User: The target is an excinuclease from Gammaproteobacteria, possibly just one domain of it.

Target: MLNKKLLFVAMLSAGFTATVQAGDEVHQFNFKEAVDRAVADGTLDGSVKFYLNGTKSGGKVIQKDAVTNKKTNGFGKSAATSCDWVLRSALIQMQNNAKAQGANAVTNIVSYFKANETTSTTTYDCYKGAMMAGVTLKGDVVKF

Starting 87-residue binder: DEEEEEEEEEEERRIIKLLKKLKKLIFKYFKDEDEEDDEEEIEEILEDMLNSKEFRDFVKELAKNPDKIEEAIAEIFEHDIRFFKSQ

Computed backbone of the complex, before any changes:
């Protein structure tokens, strides 16, 4: 019974579950602004630079197509708040991975949620549900 | 006040039941999947959520319709866990 669970939940929590059932909770937020905030408040140390697909060329590729998948508690929180938190978590992991390999950048970053690539030169995709928010990013670990 | 104290105890028992239900969902999720990193991340998210004011307020609102609260919460959160599990 594919739809009875979703319909039953919607009847009990009208409006609440209807916004959770589909992948229509995808949000696009400005990537550079989020990275800049994270550097400004010390979340990131600035040793690794992050570039969306098509915005930076060159460098020596140390690891191609490195995937980072992070989730965070989004319950009762706005998409803006929870997505900013989960992106910071992903950027920390990307920074640490790049530093461990002697790299100083991650380039060609795309959104890669459930292995589906979406590209943007200005935004990242964040998925927000009732309980969680999540991002999946794929990029190249590079040394300039 | 004895009535107020009984209400608080009953509400705590409801919350404990909900926590047990959510834990069972997490264990079911872990048992059916082989990825340890996802399991640890989900457990951390669950701990953070269960300790939050937002979740406690949500449970209090749903407790006004107790016959259906457990089923509704399980289905909502099971959907989210499945949606965000593994890329």

Where is the site?

Advisor: It centers on the target's Lys71–Asn73 strand, Phe75 loop and Tyr127–Gly134 stretch, with Phe113 alongside. All structures and outcomes here are computed, not measured in an assay.

User: Each mutant is made from the best binder so far, the incumbent, and compared with it. What about Glu41→Ile? The glutamate forms a salt bridge and a backbone hydrogen bond with target Lys71.

Advisor: It is predicted to weaken binding. Isoleucine keeps only the packing, so the polar bonds probably matter.

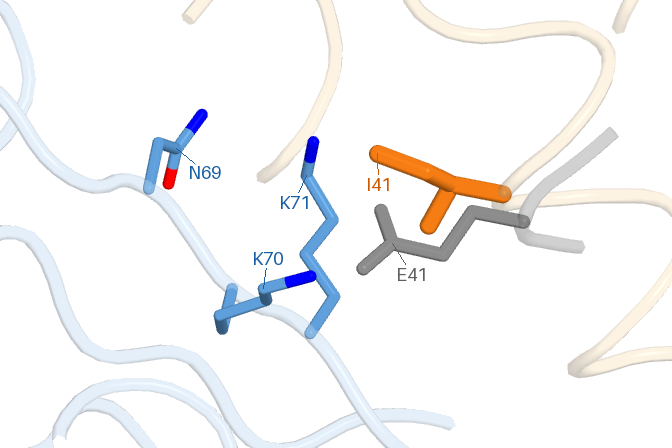
Glu41→Ile beside target Asn69, Lys70 and Lys71, with the old side chain gray, the new one orange and target residues blue. In every panel, a dashed line is a polar contact in that particular model; the description keeps to bonds found in a majority of the models.

User: Phe83→Ala? This residue rests on target Phe113 and Tyr127, and its backbone bonds to target Lys114.

Advisor: The calculation favors it, and it becomes the incumbent. Alanine loses the bond but keeps both aromatic neighbors, while binder Phe30 gains target Met131. Less bulk may let the binder settle better.

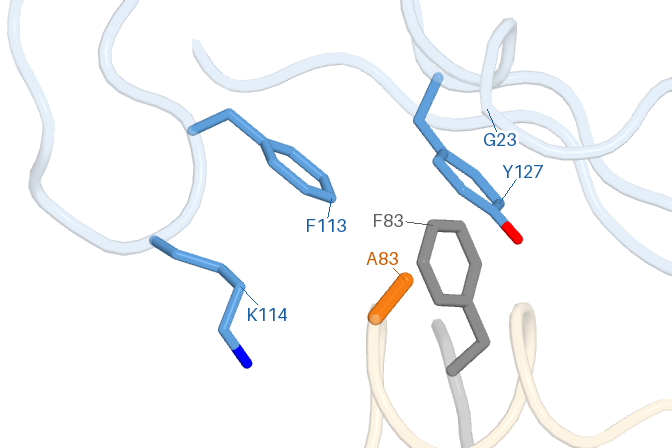
Phe83→Ala with target Phe113, Lys114 and Tyr127.

User: Ile26→Val, where isoleucine grazes target Met132?

Advisor: It is predicted to be neutral and is not kept. Valine brushes target Met131 and Met132, so the contact stays marginal.

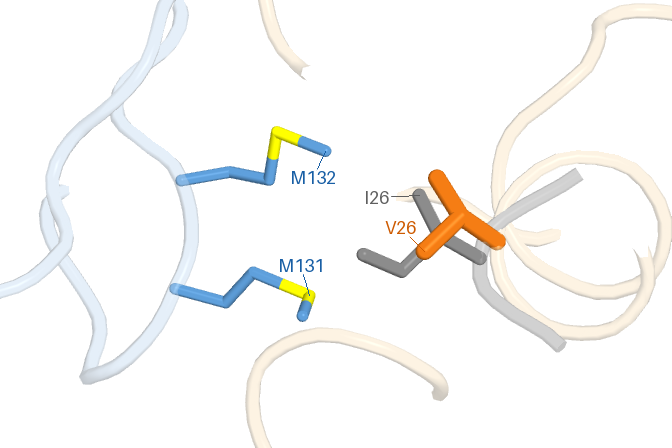
Ile26→Val with target Met131 and Met132.

User: Phe27→Tyr, Phe30→Ser, Lys31→Leu and His79→Ser? Phe30 lies against target Met131 and Met132, and His79 bonds to target Glu25 and Tyr127. The others have no lasting contact.

Advisor: Together they are expected to enhance affinity greatly, and all four join Ala83 in the incumbent. Tyr27 and Ser30 meet target Lys71, Leu31's backbone bonds to target Lys114, and Ser79 bonds to the backbone of target Ala130. In the shifted pose, binder Leu19 and Lys23 also reach target Met131, and Lys23 bonds to target Asn73. This broader engagement of the first helix may explain the gain, but no one mutation can take credit.

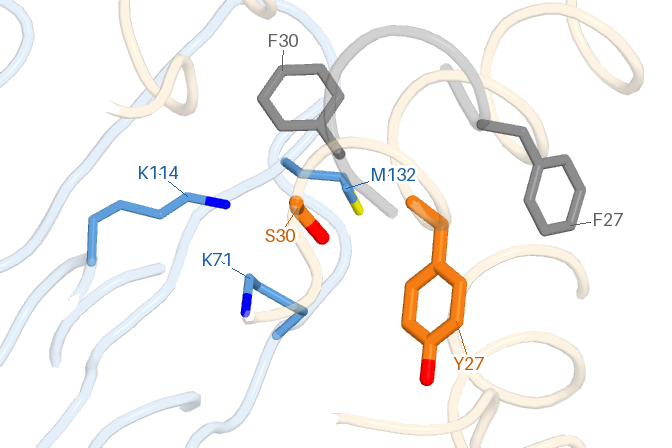
Phe30→Ser and Phe27→Tyr with target Lys71, Lys114 and Met132, the old binder overlaid on the new pose.

User: Asp32→Arg, Glu41→Arg, Ile45→Phe and Lys68→Leu? Glu41 now pairs with target Lys70, and Ile45 covers target Lys71–Asn73 and Met132. The other two make only glancing contacts.

Advisor: These are predicted to destabilize the complex severely. Arg41 puts positive charge near target Lys70, and Phe45 loses target Lys71. Repulsion is a plausible contributor.

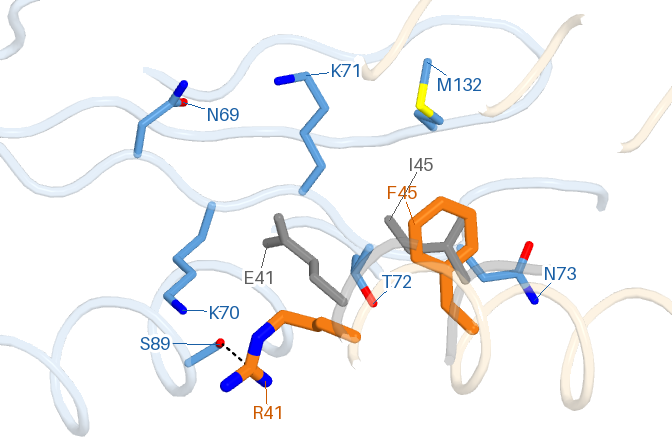
Ile45→Phe and Glu41→Arg with target Asn69–Asn73 and Met132.

User: Leu19→Met, Lys23→Val, Glu54→Met and Ala72→Trp? The first two touch target Met131, Glu54 meets target Gly76, and Ala72 skims target Val9.

Advisor: The set is strongly disfavored by the calculation, with no reliable placement of the binder. Valine cannot make Lys23's side-chain hydrogen bonds, which may be part of the cost.

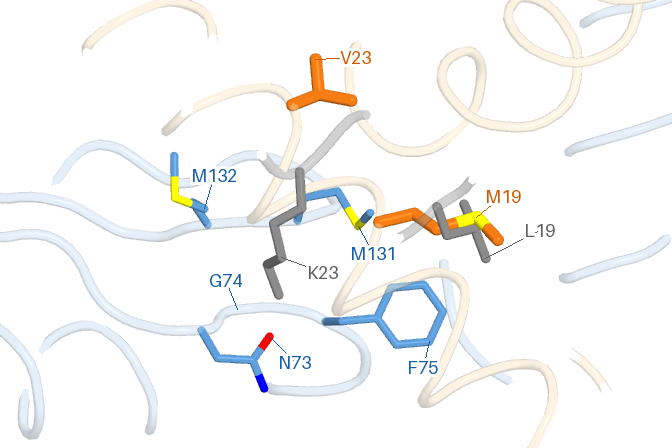
Lys23→Val and Leu19→Met overlaid on the incumbent's pose, near target Asn73, Phe75 and Met131.

User: Glu61→Asp, Glu71→Asp, Glu78→Val and Ala83→Phe? Glu61 grazes target Leu12, Glu71 touches target Val9, Glu78 has no regular partner, and Ala83 lightly meets target Phe113 and Tyr127.

Advisor: Affinity is expected to fall sharply. Both aspartates lack contacts, while Val78 finds target Val20. Phe83 reaches target Met132 and Ala133, and binder Phe84 loses target Lys71. Crowding would fit the earlier preference for alanine, though it is not isolated here.

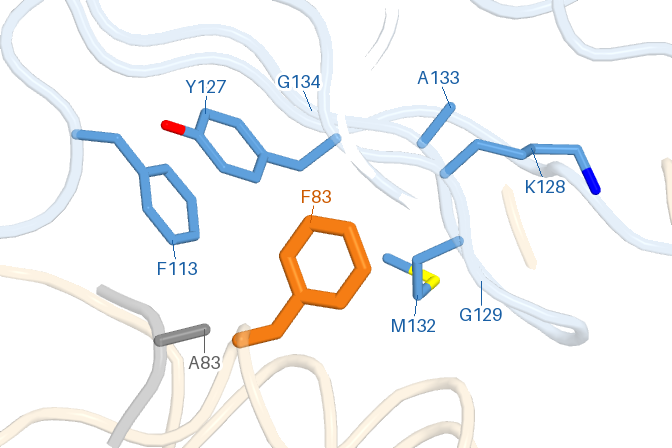
Ala83→Phe with target Phe113, Tyr127, Met132 and Ala133.

User: Lys68→Leu alone? The lysine only brushes target Phe8 and Val9.

Advisor: It is predicted to be highly deleterious, and the model cannot place the binder with confidence. Such faint contacts do not explain this.

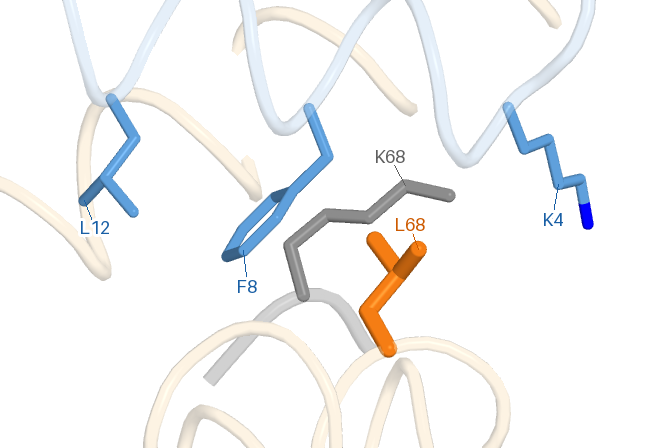
Lys68→Leu with target Lys4, Phe8 and Leu12.

User: Ile45→Tyr, at the residue covering target Lys71–Asn73 and Met132?

Advisor: The calculation disfavors it. Tyrosine loses target Asn73, and the shifted pose costs binder Leu19 and Lys23 their hold on target Met131. An aromatic ring may be too large here, consistent with the mutant carrying Phe45.

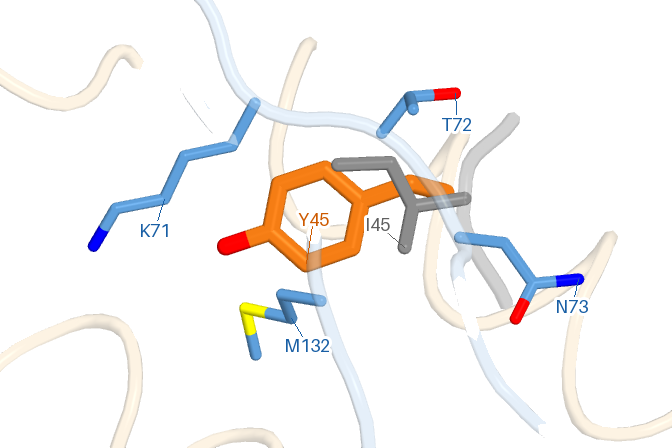
Ile45→Tyr with target Lys71, Thr72, Asn73 and Met132.

User: Glu33→Pro, in a loop position with no lasting target contact?

Advisor: This is expected to reduce affinity. Proline makes no contact either, but binder Glu41 stops packing against target Lys71. A stiffer loop may reposition the neighboring helices.

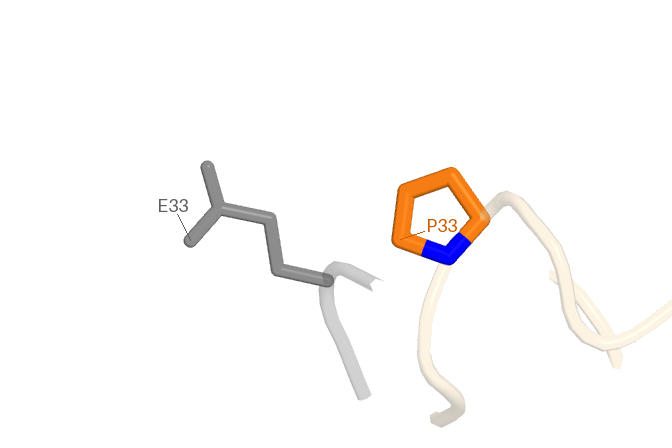
Glu33→Pro, the old binder overlaid on the new pose, with no target residue close enough to draw.

User: Ser30→Phe, Asp80→Asn, Ala83→Met and Phe84→Met? Ser30 meets target Lys71, and Asp80 bonds to the backbone of target Ala130–Met132. Ala83 is peripheral, while Phe84 nestles among target Lys71, Phe113, Tyr127, Met132 and Ala133.

Advisor: Binding is predicted to weaken greatly. Phe30 and Met83 reach target Met132, but Asn80 bonds only to target Met131, and Met84 makes just fleeting contact. A carboxylate probably accepts several backbone hydrogen bonds better than an amide, though the losses cannot be separated.

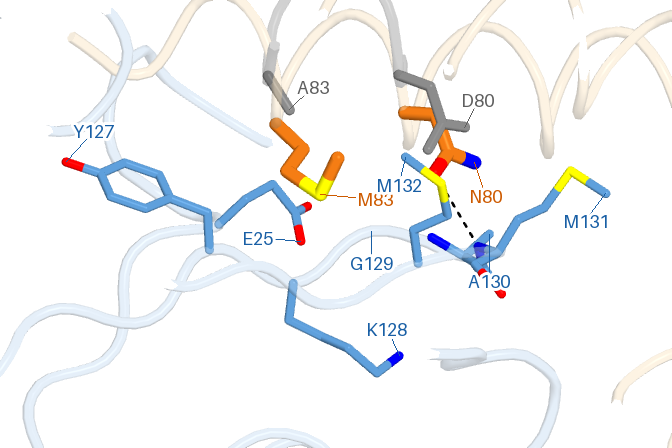
Ala83→Met and Asp80→Asn with target Glu25 and Tyr127–Met132.

User: Ala72→Glu, Glu78→Phe, Ser79→Pro and Phe84→Met? Ala72 skims target Val9, Glu78 is unengaged, Ser79 bonds to target Ala130, and Phe84 fills its pocket.

Advisor: The combination is predicted to be very deleterious, leaving no trustworthy pose. Proline removes a hydroxyl and may distort the helix, and the ring at 84 is gone too.

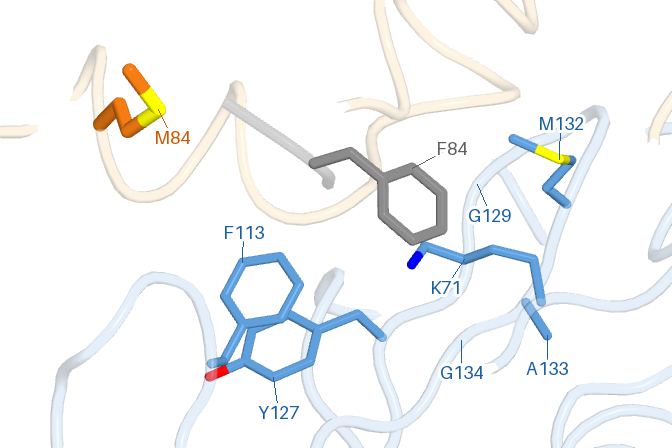
Phe84→Met overlaid on the incumbent's pose, among target Lys71, Phe113, Tyr127 and Met132.

User: And Phe84→Met alone, in that pocket by target Phe113 and Tyr127?

Advisor: Even alone, it is predicted to destabilize the complex greatly. Of the pocket residues, methionine retains only target Phe113, and binder Leu19 and Lys23 slip off target Met131. The pocket seems to need a broad, rigid ring, which fits both earlier Met84 mutants.

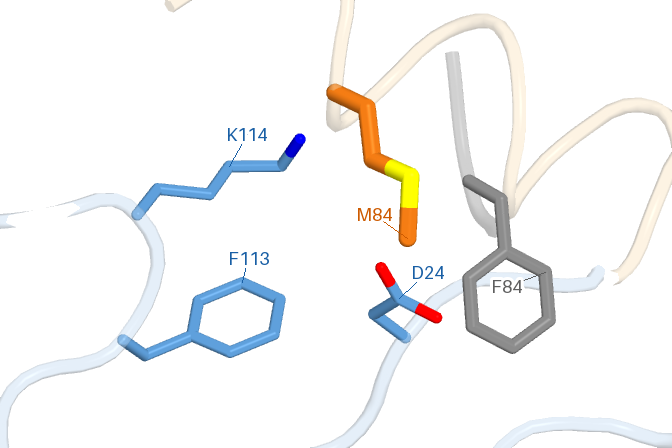
Phe84→Met with target Asp24, Phe113 and Lys114, the old binder overlaid on the new pose.

User: Glu41→Leu, Phe58→Leu, Glu71→Lys and Glu75→Asp? Glu41 bonds to target Lys70 and Lys71, Phe58 lies against target Phe16 and Phe75, and the other glutamates sit by target Val9.

Advisor: The calculation strongly disfavors them. Leu41 lies along target Lys71–Asn73 without polar bonds, and the other three lose contact. Losing both the salt bridge and aromatic packing probably contributes.

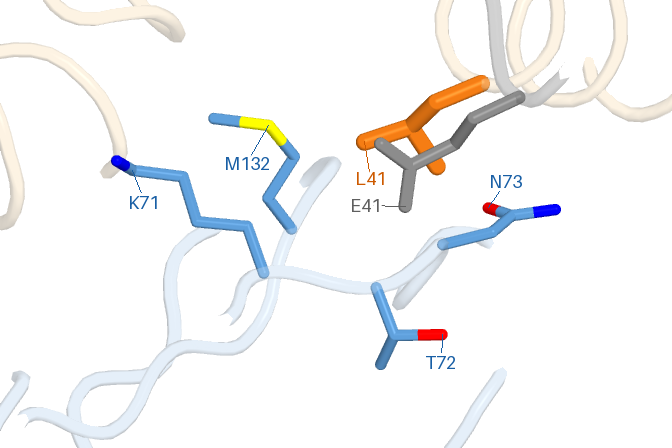
Glu41→Leu with target Lys71–Asn73 and Met132, the old binder overlaid on the new pose.

User: Leu22→Tyr, Phe58→Tyr, Glu71→Trp and Asp80→Met? Leu22 grazes target Met131, Phe58 meets target Phe16 and Phe75, Glu71 touches target Val9, and Asp80 grips the target's Ala130–Met132 backbone.

Advisor: A large drop in affinity is expected, and no dependable pose emerges. Methionine cannot replace the aspartate's hydrogen bonds, though the added bulk elsewhere may also matter.

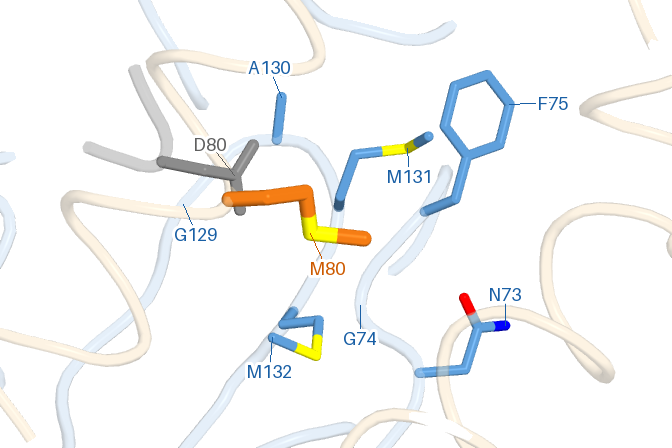
Asp80→Met overlaid on the incumbent's pose, near target Gly129–Met132.

User: Glu35→Pro, Glu41→Gly, Glu61→Tyr and Leu62→Ile? Glu35 bonds to target Asn69, and Glu41 to target Lys70 and Lys71. Glu61 skims target Leu12, and Leu62 has no steady partner.

Advisor: They are predicted to weaken binding. None of the new residues holds a contact, and the two glutamates' lost polar bonds are the likeliest cause.

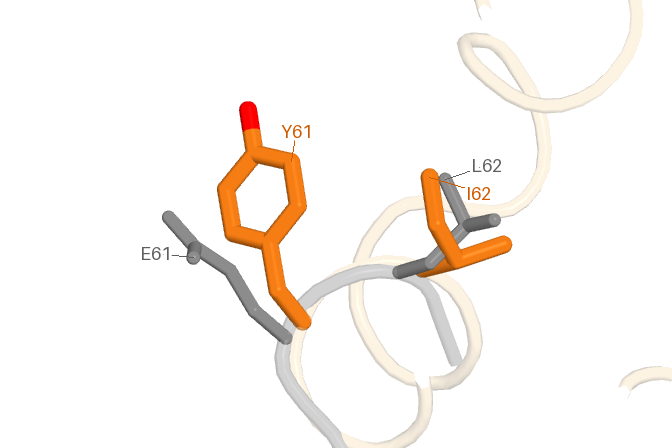
Glu61→Tyr and Leu62→Ile, the old binder overlaid on the new pose, with no target residue close enough to draw.

User: Which design is best overall?

Advisor: The one carrying Phe27→Tyr, Phe30→Ser, Lys31→Leu, His79→Ser and Phe83→Ala. It has a confidently modelled interface and is predicted to bind far more strongly than the start.

Final binder: DEEEEEEEEEEERRIIKLLKKLKKLIYKYSLDEDEEDDEEEIEEILEDMLNSKEFRDFVKELAKNPDKIEEAIAEIFESDIRAFKSQ

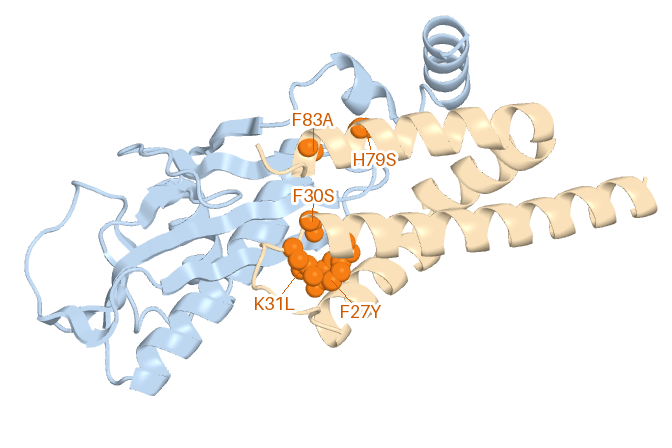
The final complex, target pale blue and binder pale orange, with side chains that differ from the start as orange spheres.

User: What does this target want from a binder?

Advisor: Single mutations show the predictions favoring phenylalanine at binder position 84, in the pocket by target Phe113 and Tyr127, with small alanine at 83. They also favor glutamate at 41, facing the target's lysines, and compact, hydrophobic isoleucine at 45.

Combined mutants less directly support Asp80 and Ser79 bonding to the target's backbone around Ala130, and Phe58 against target Phe16 and Phe75. They also support a first helix with Lys23 bonding to target Asn73 and Met131, and Tyr27 and Ser30 against target Lys71.

The predictions disfavor losing the acid at 41, an aromatic ring at 45, bulk at 83 and methionine at 84. They also disfavor proline at 33 and leucine at 68, although the original residues there contribute little direct contact.